Nanobody substitutions against a Streptomyces barnase inhibitor

The target was a barnase inhibitor from an unclassified Streptomyces, possibly one domain of the protein.

Target sequence: MTGATPEPGPHTATLHLDGVSDRAGFLDRCATDLGLPDWFGRNWDALADCLIDLSWWGEPTGYVLRVRGWAAFRKAAPEAAETAAAVLEDALAYWADSDTPLTVVYDPAD

Starting nanobody (numbered sequentially, like the target): QVQLQESGGGLVQPGGSLRLSCAASGTTVSKYLMGWYRQAPGKERELVASIIRTGRTYYAESVEGRFTISRDNVKNTLYLQMNSLKPEDTAMYYCRDFPHNSWGQGTQVTVSS

Co-folded model of the target and the binder:
Amino acid sequence: MTGATPEPGPHTATLHLDGVSDRAGFLDRCATDLGLPDWFGRNWDALADCLIDLSWWGEPTGYVLRVRGWAAFRKAAPEAAETAAAVLEDALAYWADSDTPLTVVYDPAD
Amino acid sequence: QVQLQESGGGLVQPGGSLRLSCAASGTTVSKYLMGWYRQAPGKERELVASIIRTGRTYYAESVEGRFTISRDNVKNTLYLQMNSLKPEDTAMYYCRDFPHNSWGQGTQVTVSS
Repeated sequence: MTGATPEPGPHTATLHLDGVSDRAGFLDRCATDLGLPDWFGRNWDALADCLIDLSWWGEPTGYVLRVRGWAAFRKAAPEAAETAAAVLEDALAYWADSDTPLTVVYDPAD
Repeated sequence: QVQLQESGGGLVQPGGSLRLSCAASGTTVSKYLMGWYRQAPGKERELVASIIRTGRTYYAESVEGRFTISRDNVKNTLYLQMNSLKPEDTAMYYCRDFPHNSWGQGTQVTVSS
């Protein structure tokens, strides 16, 4: 063996919520930052379907979703943030029993 | 290595039906997001239908109600049932395996009088 083959690792993506103040802005950032597929219709049900699929991220050993700017988003849009948190929690529960778990990490903005 | 082989295309009159098949190896069609795309001459390849890991399906507006995507886990095969075909459906049809971004060679569908 002349060189090491990189082992598959977790897939990491970052959702940037800087300046996001409503549902539409949140869903738009999900589409761009997570590379959501062509059929994503920018609604909560479609986001939930995407987050329990993740096939377009390949075959990693697991998933890491870093969320930046959550606290400011929650202050700006508390109802949207409550729904977003519920969707993320359901996705975490879906993947918890799998070989490829999902981890969500909330970082402060800045 | 993922291998995808489409079949079932052909010449059909308007209003007719065809069933396309995509036999897969090196992937499991029931495990991942899979899709059918089509490309007409001079146009970009466009999404026709997809089926996600849980079995929920999504369709392009132009085919909704006429096309049905499905899969057979035993045969490891993805299908597209195409009913009420129109001349506008004429294209080369491709299946896609999303985790590997793999495509088949395509099968031609021609709808004409």

All structures and binding effects described here were computational predictions, with no experimental measurements behind them.

The first candidate was F98Y in CDR3, where the nanobody's Phe98 only grazed the target's Ser55 and Trp56. The substitution was predicted to be tolerated, with no real gain, and was not kept. Tyr98 brushed the same residues plus the target's Pro37 and Trp39, while binder Pro99 picked up contact with Ser55. The added hydroxyl found no hydrogen-bond partner on the target, which may explain the small effect.

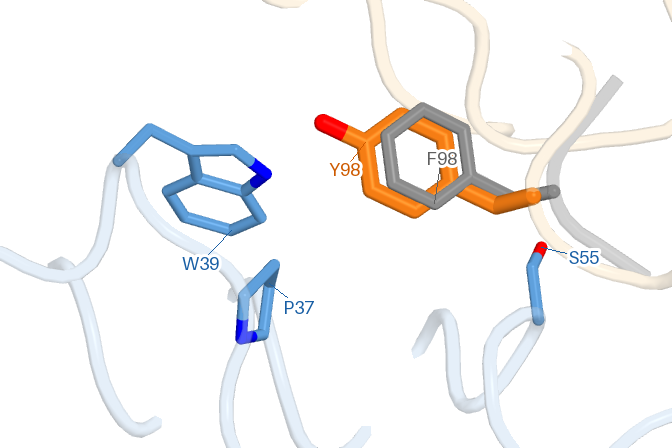
F98Y near target Pro37, Trp39 and Ser55, with the old side chain gray, the new one orange and target residues blue. The close-ups each come from a single predicted structure, whose polar contacts are dashed; some don't hold up in repeat predictions, and the text doesn't count them.

Next came I52V/H100K. Ile52 in CDR2 packed against the target's Trp39 and Asp49, and His100 in CDR3 hydrogen-bonded to its Glu59. This pair heavily underperformed the starting design in silico and gave no reliable binding pose. Valine may have been too short to maintain the packing, or lysine may have replaced the histidine poorly despite its complementary charge.

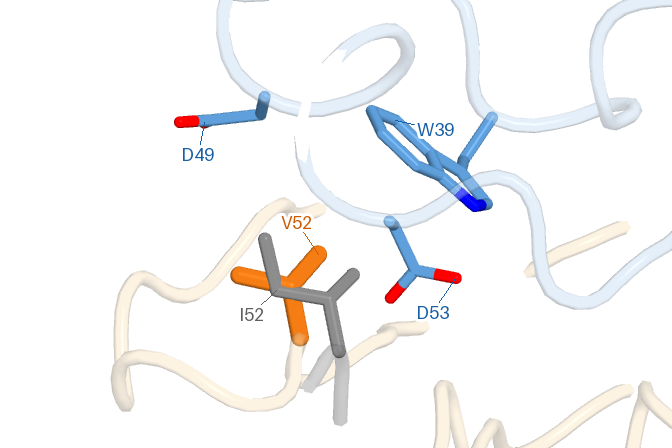
I52V beside target Trp39, Asp49 and Asp53.

L33I altered a CDR1 leucine that lay against the target's Pro37 and Trp39 and hydrogen-bonded through its backbone to Ser55. It was predicted to be severely damaging, and the nanobody could no longer be placed with confidence. Since the two residues are isomers, shape was the likely cause. Isoleucine branches at the beta carbon, where it could crowd the backbone that meets the target's Ser55.

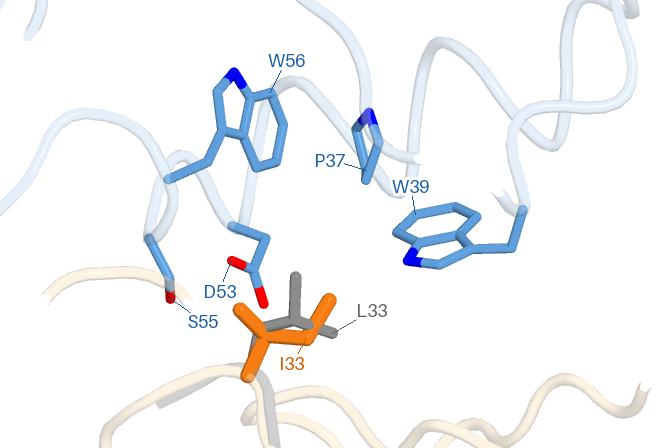
L33I laid over the earlier pose, with target Pro37, Trp39, Asp53, Ser55 and Trp56.

Y32R/Y58D replaced two tyrosines. Tyr32 in CDR1 rested on the target's Ser55 and Glu59 and hydrogen-bonded to the latter, while Tyr58 in CDR2 packed on its Trp39 and hydrogen-bonded to Asp49. In silico, the candidate underperformed by a wide margin and had no convincing pose. An aspartate next to the target's Asp49 would be expected to repel it, although losing Tyr32 could also have contributed.

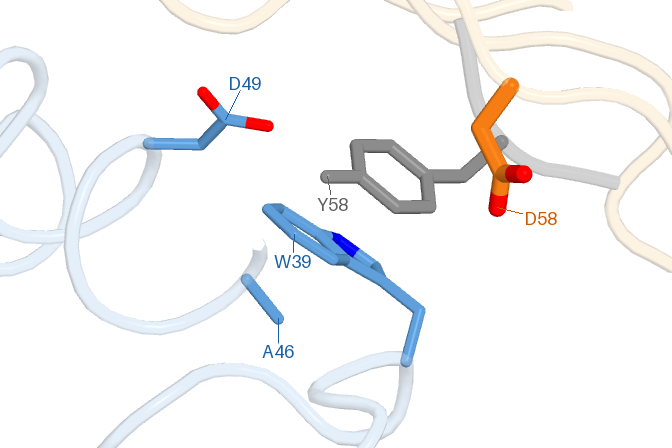
Y58D near target Trp39, Ala46 and Asp49.

Y32L/L33R changed adjacent CDR1 residues, the tyrosine on the target's Ser55 and Glu59 and the leucine on its Pro37 and Trp39. The prediction was that this would be highly damaging, and the binding mode became uncertain. Leucine could not supply the tyrosine's hydrogen bond, and arginine would bring a charge into a largely nonpolar site. Either could have been responsible.

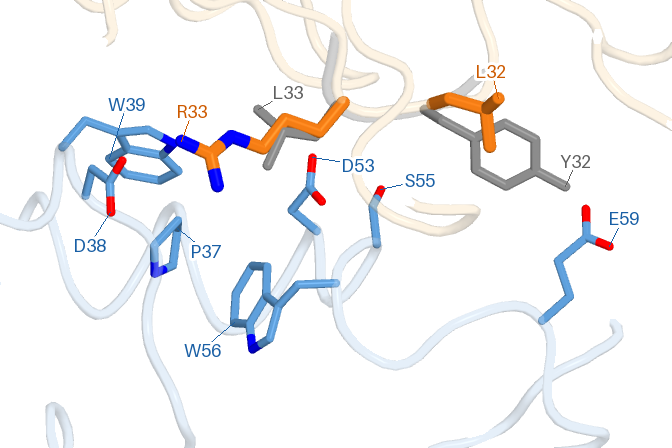
Y32L/L33R overlaid on the earlier pose, among target Pro37, Asp38, Trp39, Asp53, Ser55, Trp56 and Glu59.

In Y32E/R56I, the tyrosine bonded to the target's Glu59 was changed together with Arg56 of CDR2, which formed a salt bridge with the target's Asp49. This candidate badly underperformed in silico, leaving no trustworthy complex to inspect. Both substitutions plausibly suited an acidic surface poorly, as one put a negative charge near Glu59 and the other removed a positive partner from Asp49.

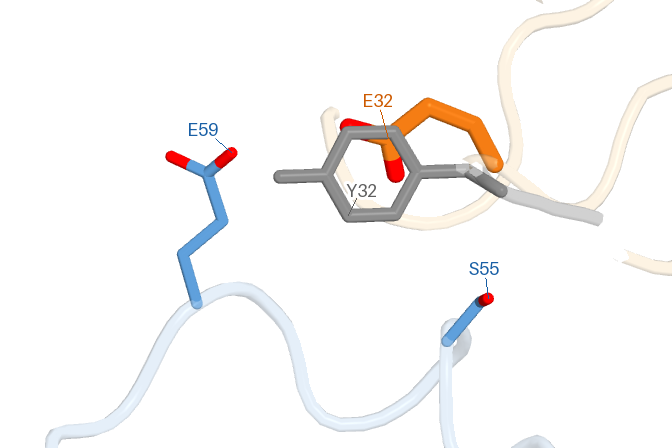
Y32E superimposed on the earlier pose, next to target Ser55 and Glu59.

I52L exchanged the CDR2 isoleucine on the target's Trp39 and Asp49 for its isomer. It outperformed the starting design in silico and became the best design so far. Leu52 kept both contacts and also reached the target's Asp53, and binder Ser50 gained a hydrogen bond to Trp39. Moving the branch farther from the backbone probably let the side chain fit this surface more fully.

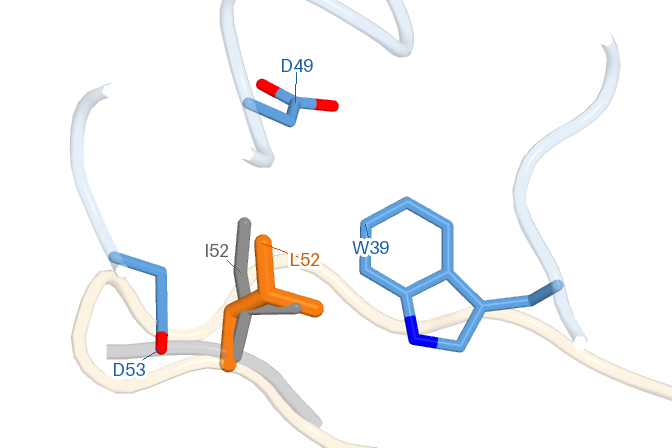
I52L against target Trp39, Asp49 and Asp53.

With Leu52 carried forward, the next candidate was R53W/P99H. Arg53 in CDR2 held the target's Asp53 through packing, a salt bridge and hydrogen bonds involving the backbones, and it also bonded to Ser55. Pro99 in CDR3 sat on the target's Gly58. The pair was predicted to be very damaging, with no dependable pose. Tryptophan could not reproduce the arginine's charge pairing, and replacing proline may have loosened CDR3, but the effects could not be separated.

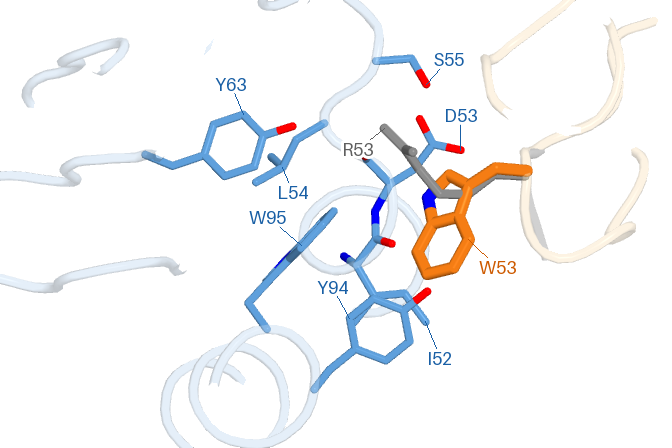
R53W laid over the earlier pose, with target Ile52, Asp53, Ser55, Tyr94 and Trp95 among its neighbors.

L33V/P99Y changed binder Leu33, which now packed on the target's Pro37 and Trp56 and still bonded to Ser55, along with the proline on the target's Gly58. It greatly underperformed the best design so far in silico, and its placement was unresolved. Valine shares isoleucine's beta branch, so the result echoed L33I, though a bulky tyrosine at position 99 might have been harmful too.

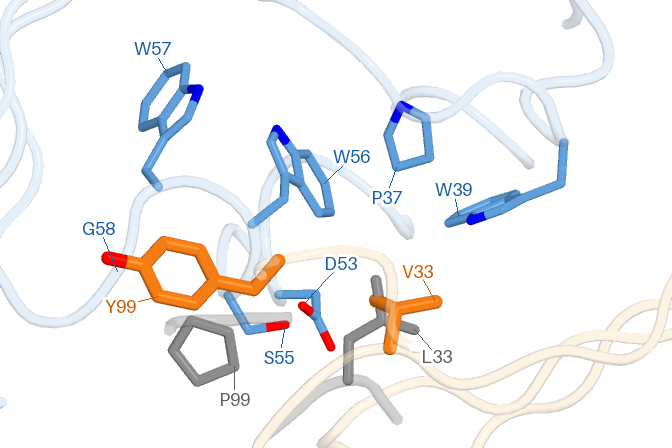
L33V/P99Y with target Pro37, Trp39, Asp53, Ser55, Trp56, Trp57 and Gly58.

Y58F removed just the hydroxyl from the binder tyrosine that packed on the target's Trp39 and hydrogen-bonded to Asp49. This was predicted to be damaging. Phe58 packed against both residues and binder Pro99 gained contact with the target's Ser55, but the hydrogen bond was gone. The comparison suggested that position 58 benefited from a polar partner for the Asp49 carboxylate.

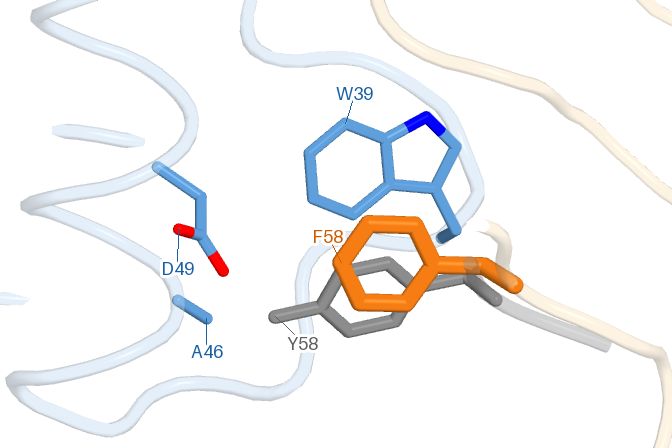
Y58F beside target Trp39, Ala46 and Asp49.

L33M/F98Y combined a substitution at the leucine contacting the target's Pro37, Trp56 and Ser55 with one at Phe98, which in this background packed on Trp56. The combination was predicted to be advantageous and, with Leu52 retained, became the best design so far. Met33 spanned the target's Pro37, Trp39, Asp53 and Trp56 and preserved the backbone bond to Ser55, whereas Tyr98 touched the target only lightly. Framework Tyr37 gained packing on the target's Asp38, and binder Ser50 lost its bond to Trp39. Because F98Y alone had made little difference in the starting design, the flexible, unbranched methionine was the likelier source of the gain, although it was never tested alone.

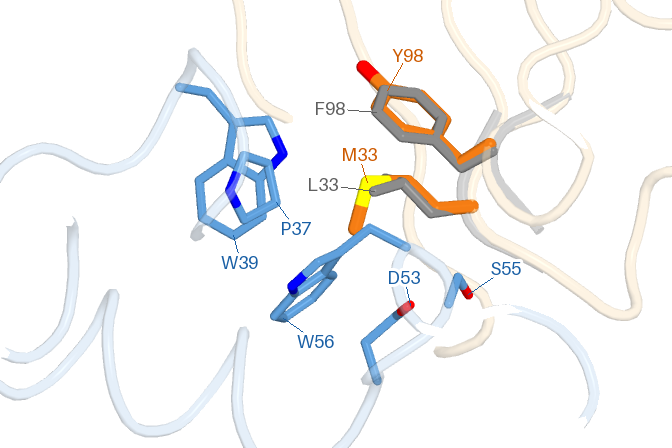
L33M/F98Y among target Pro37, Trp39, Asp53, Ser55 and Trp56.

On that background, Y32S/R53V shortened the tyrosine lying on the target's Ser55 and Glu59 and the arginine engaging its Asp53. The candidate underperformed in silico. Ser32 barely reached Ser55, and Val53 kept its packing and backbone bond to Asp53 but lost the arginine's hydrogen bond to that residue's backbone. Binder His100 also let go of the target's Glu59. New packing by binder Tyr98 on Trp56 and Pro99 on Ser55 apparently did not make up for these losses.

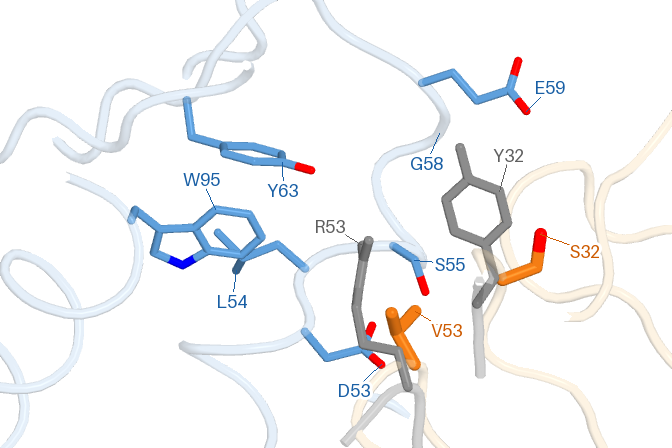
Y32S/R53V near target Asp53, Ser55, Glu59 and Trp95.

M33H/R56K replaced the methionine spread across the target's Pro37, Trp39, Asp53 and Trp56, and the arginine paired with its Asp49. It was predicted to be strongly damaging, even though many contacts survived. Lys56 kept the salt bridge, and His33 hydrogen-bonded to Trp39 but no longer touched Trp56. Binder Tyr32 and Tyr37 lost their packing on the target's Ser55 and Asp38, respectively. A rigid, polar ring may have fitted less well than methionine, but the contacts did not fully explain so large a drop or clear the lysine of blame.

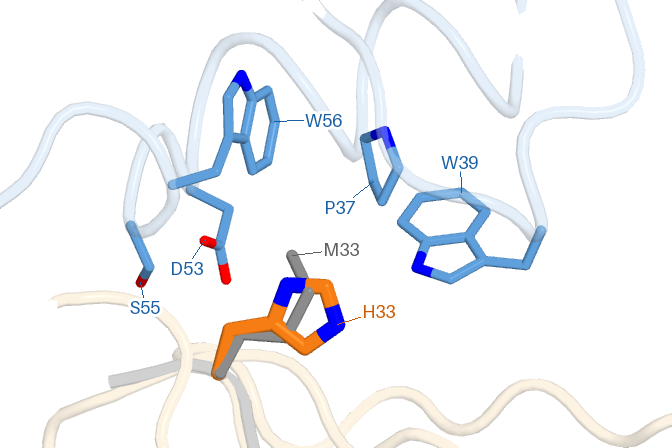
M33H with target Pro37, Trp39, Asp53, Ser55 and Trp56.

P99L changed only the CDR3 proline resting on the target's Gly58. In silico it underperformed the best design so far. Leu99 touched both Gly58 and Glu59, binder Ser50 packed on the target's Trp39, and binder Arg53 formed a salt bridge with Asp53, but the neighboring CDR3 residue His100 lost its hydrogen bond to Glu59. Proline may have held the loop in a shape that mattered more than the added contacts.

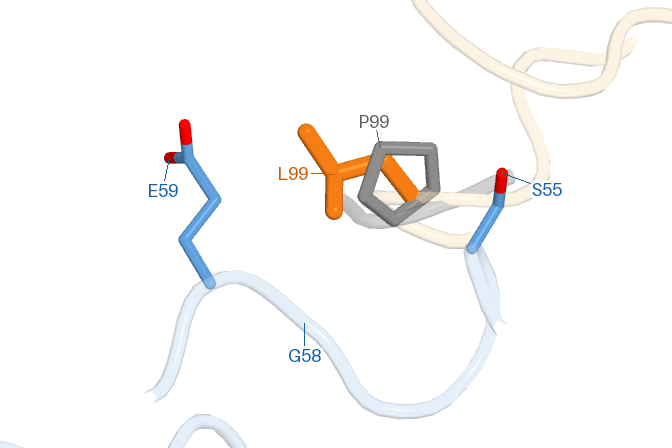
P99L next to target Ser55, Gly58 and Glu59.

Y32N/R53Y substituted the tyrosine on the target's Ser55 and Glu59 and the arginine bonded to its Asp53. Its predicted effect was severely damaging, and no credible pose emerged. Both candidates with an aromatic residue at position 53 lost their pose while the one with valine kept it, hinting that a large ring was hard to accommodate. Each carried a second substitution, however, so this remained tentative.

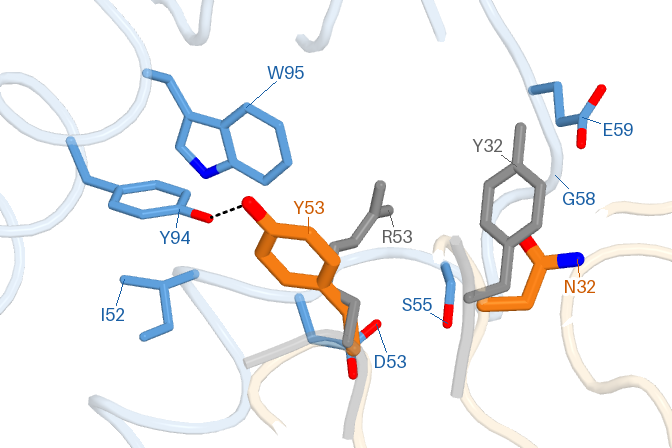
Y32N/R53Y near target Ile52, Asp53, Ser55, Glu59, Tyr94 and Trp95.

S50N/Y58K changed two CDR2 residues: Ser50, which just skimmed the target's Trp39, and Tyr58, which packed on Trp39 and Asp49 and hydrogen-bonded to the latter. The pair was predicted to be tolerated but brought no clear improvement and was not adopted. Asn50 and Lys58 both packed on Trp39, and the lysine formed a salt bridge with Asp49. Binder Tyr98 gained packing on the target's Ser55 and Trp56, while binder Tyr37 and Leu52 lost theirs on Asp38 and Asp53. Lysine seemed able to fill both of the tyrosine's roles, at least alongside Asn50.

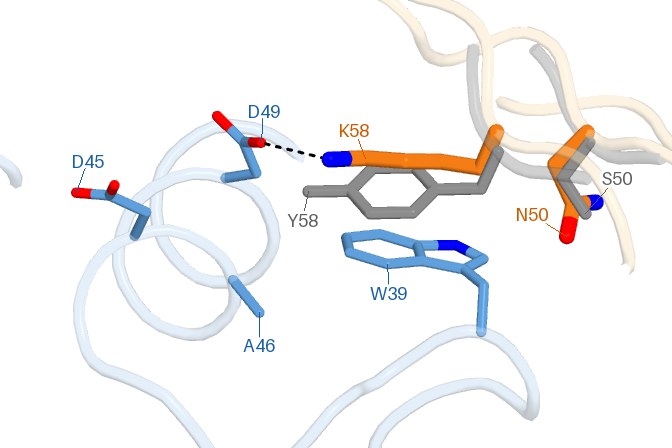
S50N/Y58K beside target Trp39, Asp45, Ala46 and Asp49.

The best design overall therefore carried L33M/I52L/F98Y. It outperformed the starting nanobody by a large margin in silico, and its interface was predicted with confidence.

Final sequence: QVQLQESGGGLVQPGGSLRLSCAASGTTVSKYMMGWYRQAPGKERELVASILRTGRTYYAESVEGRFTISRDNVKNTLYLQMNSLKPEDTAMYYCRDYPHNSWGQGTQVTVSS

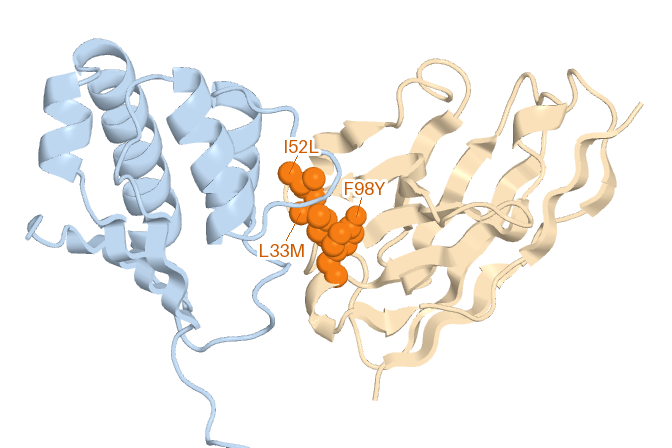
The final complex, with the target pale blue, the nanobody pale orange and the side chains that differ from the start as orange spheres.

Taken together, the predictions favored well-fitted nonpolar side chains over the target's Pro37, Trp39 and Trp56, surrounded by partners for its acidic residues. At binder position 33 that meant methionine or leucine, with the backbone bond to the target's Ser55 intact, and at position 52 it meant leucine. Framework Leu47 added packing on the target's Trp39, and CDR2 Thr54 on its Ile52. Position 98 accepted phenylalanine or tyrosine.

On the polar side, the predictions favored a hydrogen-bond donor or positive charge at binder position 58, with Arg56 also pairing with the target's Asp49. They supported keeping binder Arg53 on the target's Asp53, Tyr37 on Asp38, Tyr32 and His100 on Glu59, and Pro99 on Gly58, although Tyr37 was never varied and, of the others, only the proline was changed alone. They argued against beta branching at position 33, removing the hydroxyl of Tyr58 and replacing Pro99. Less firmly, because the evidence came from paired substitutions, they disfavored polar or charged residues at 33, aromatic rings at 53 and acidic side chains facing the target's Asp49 or Glu59.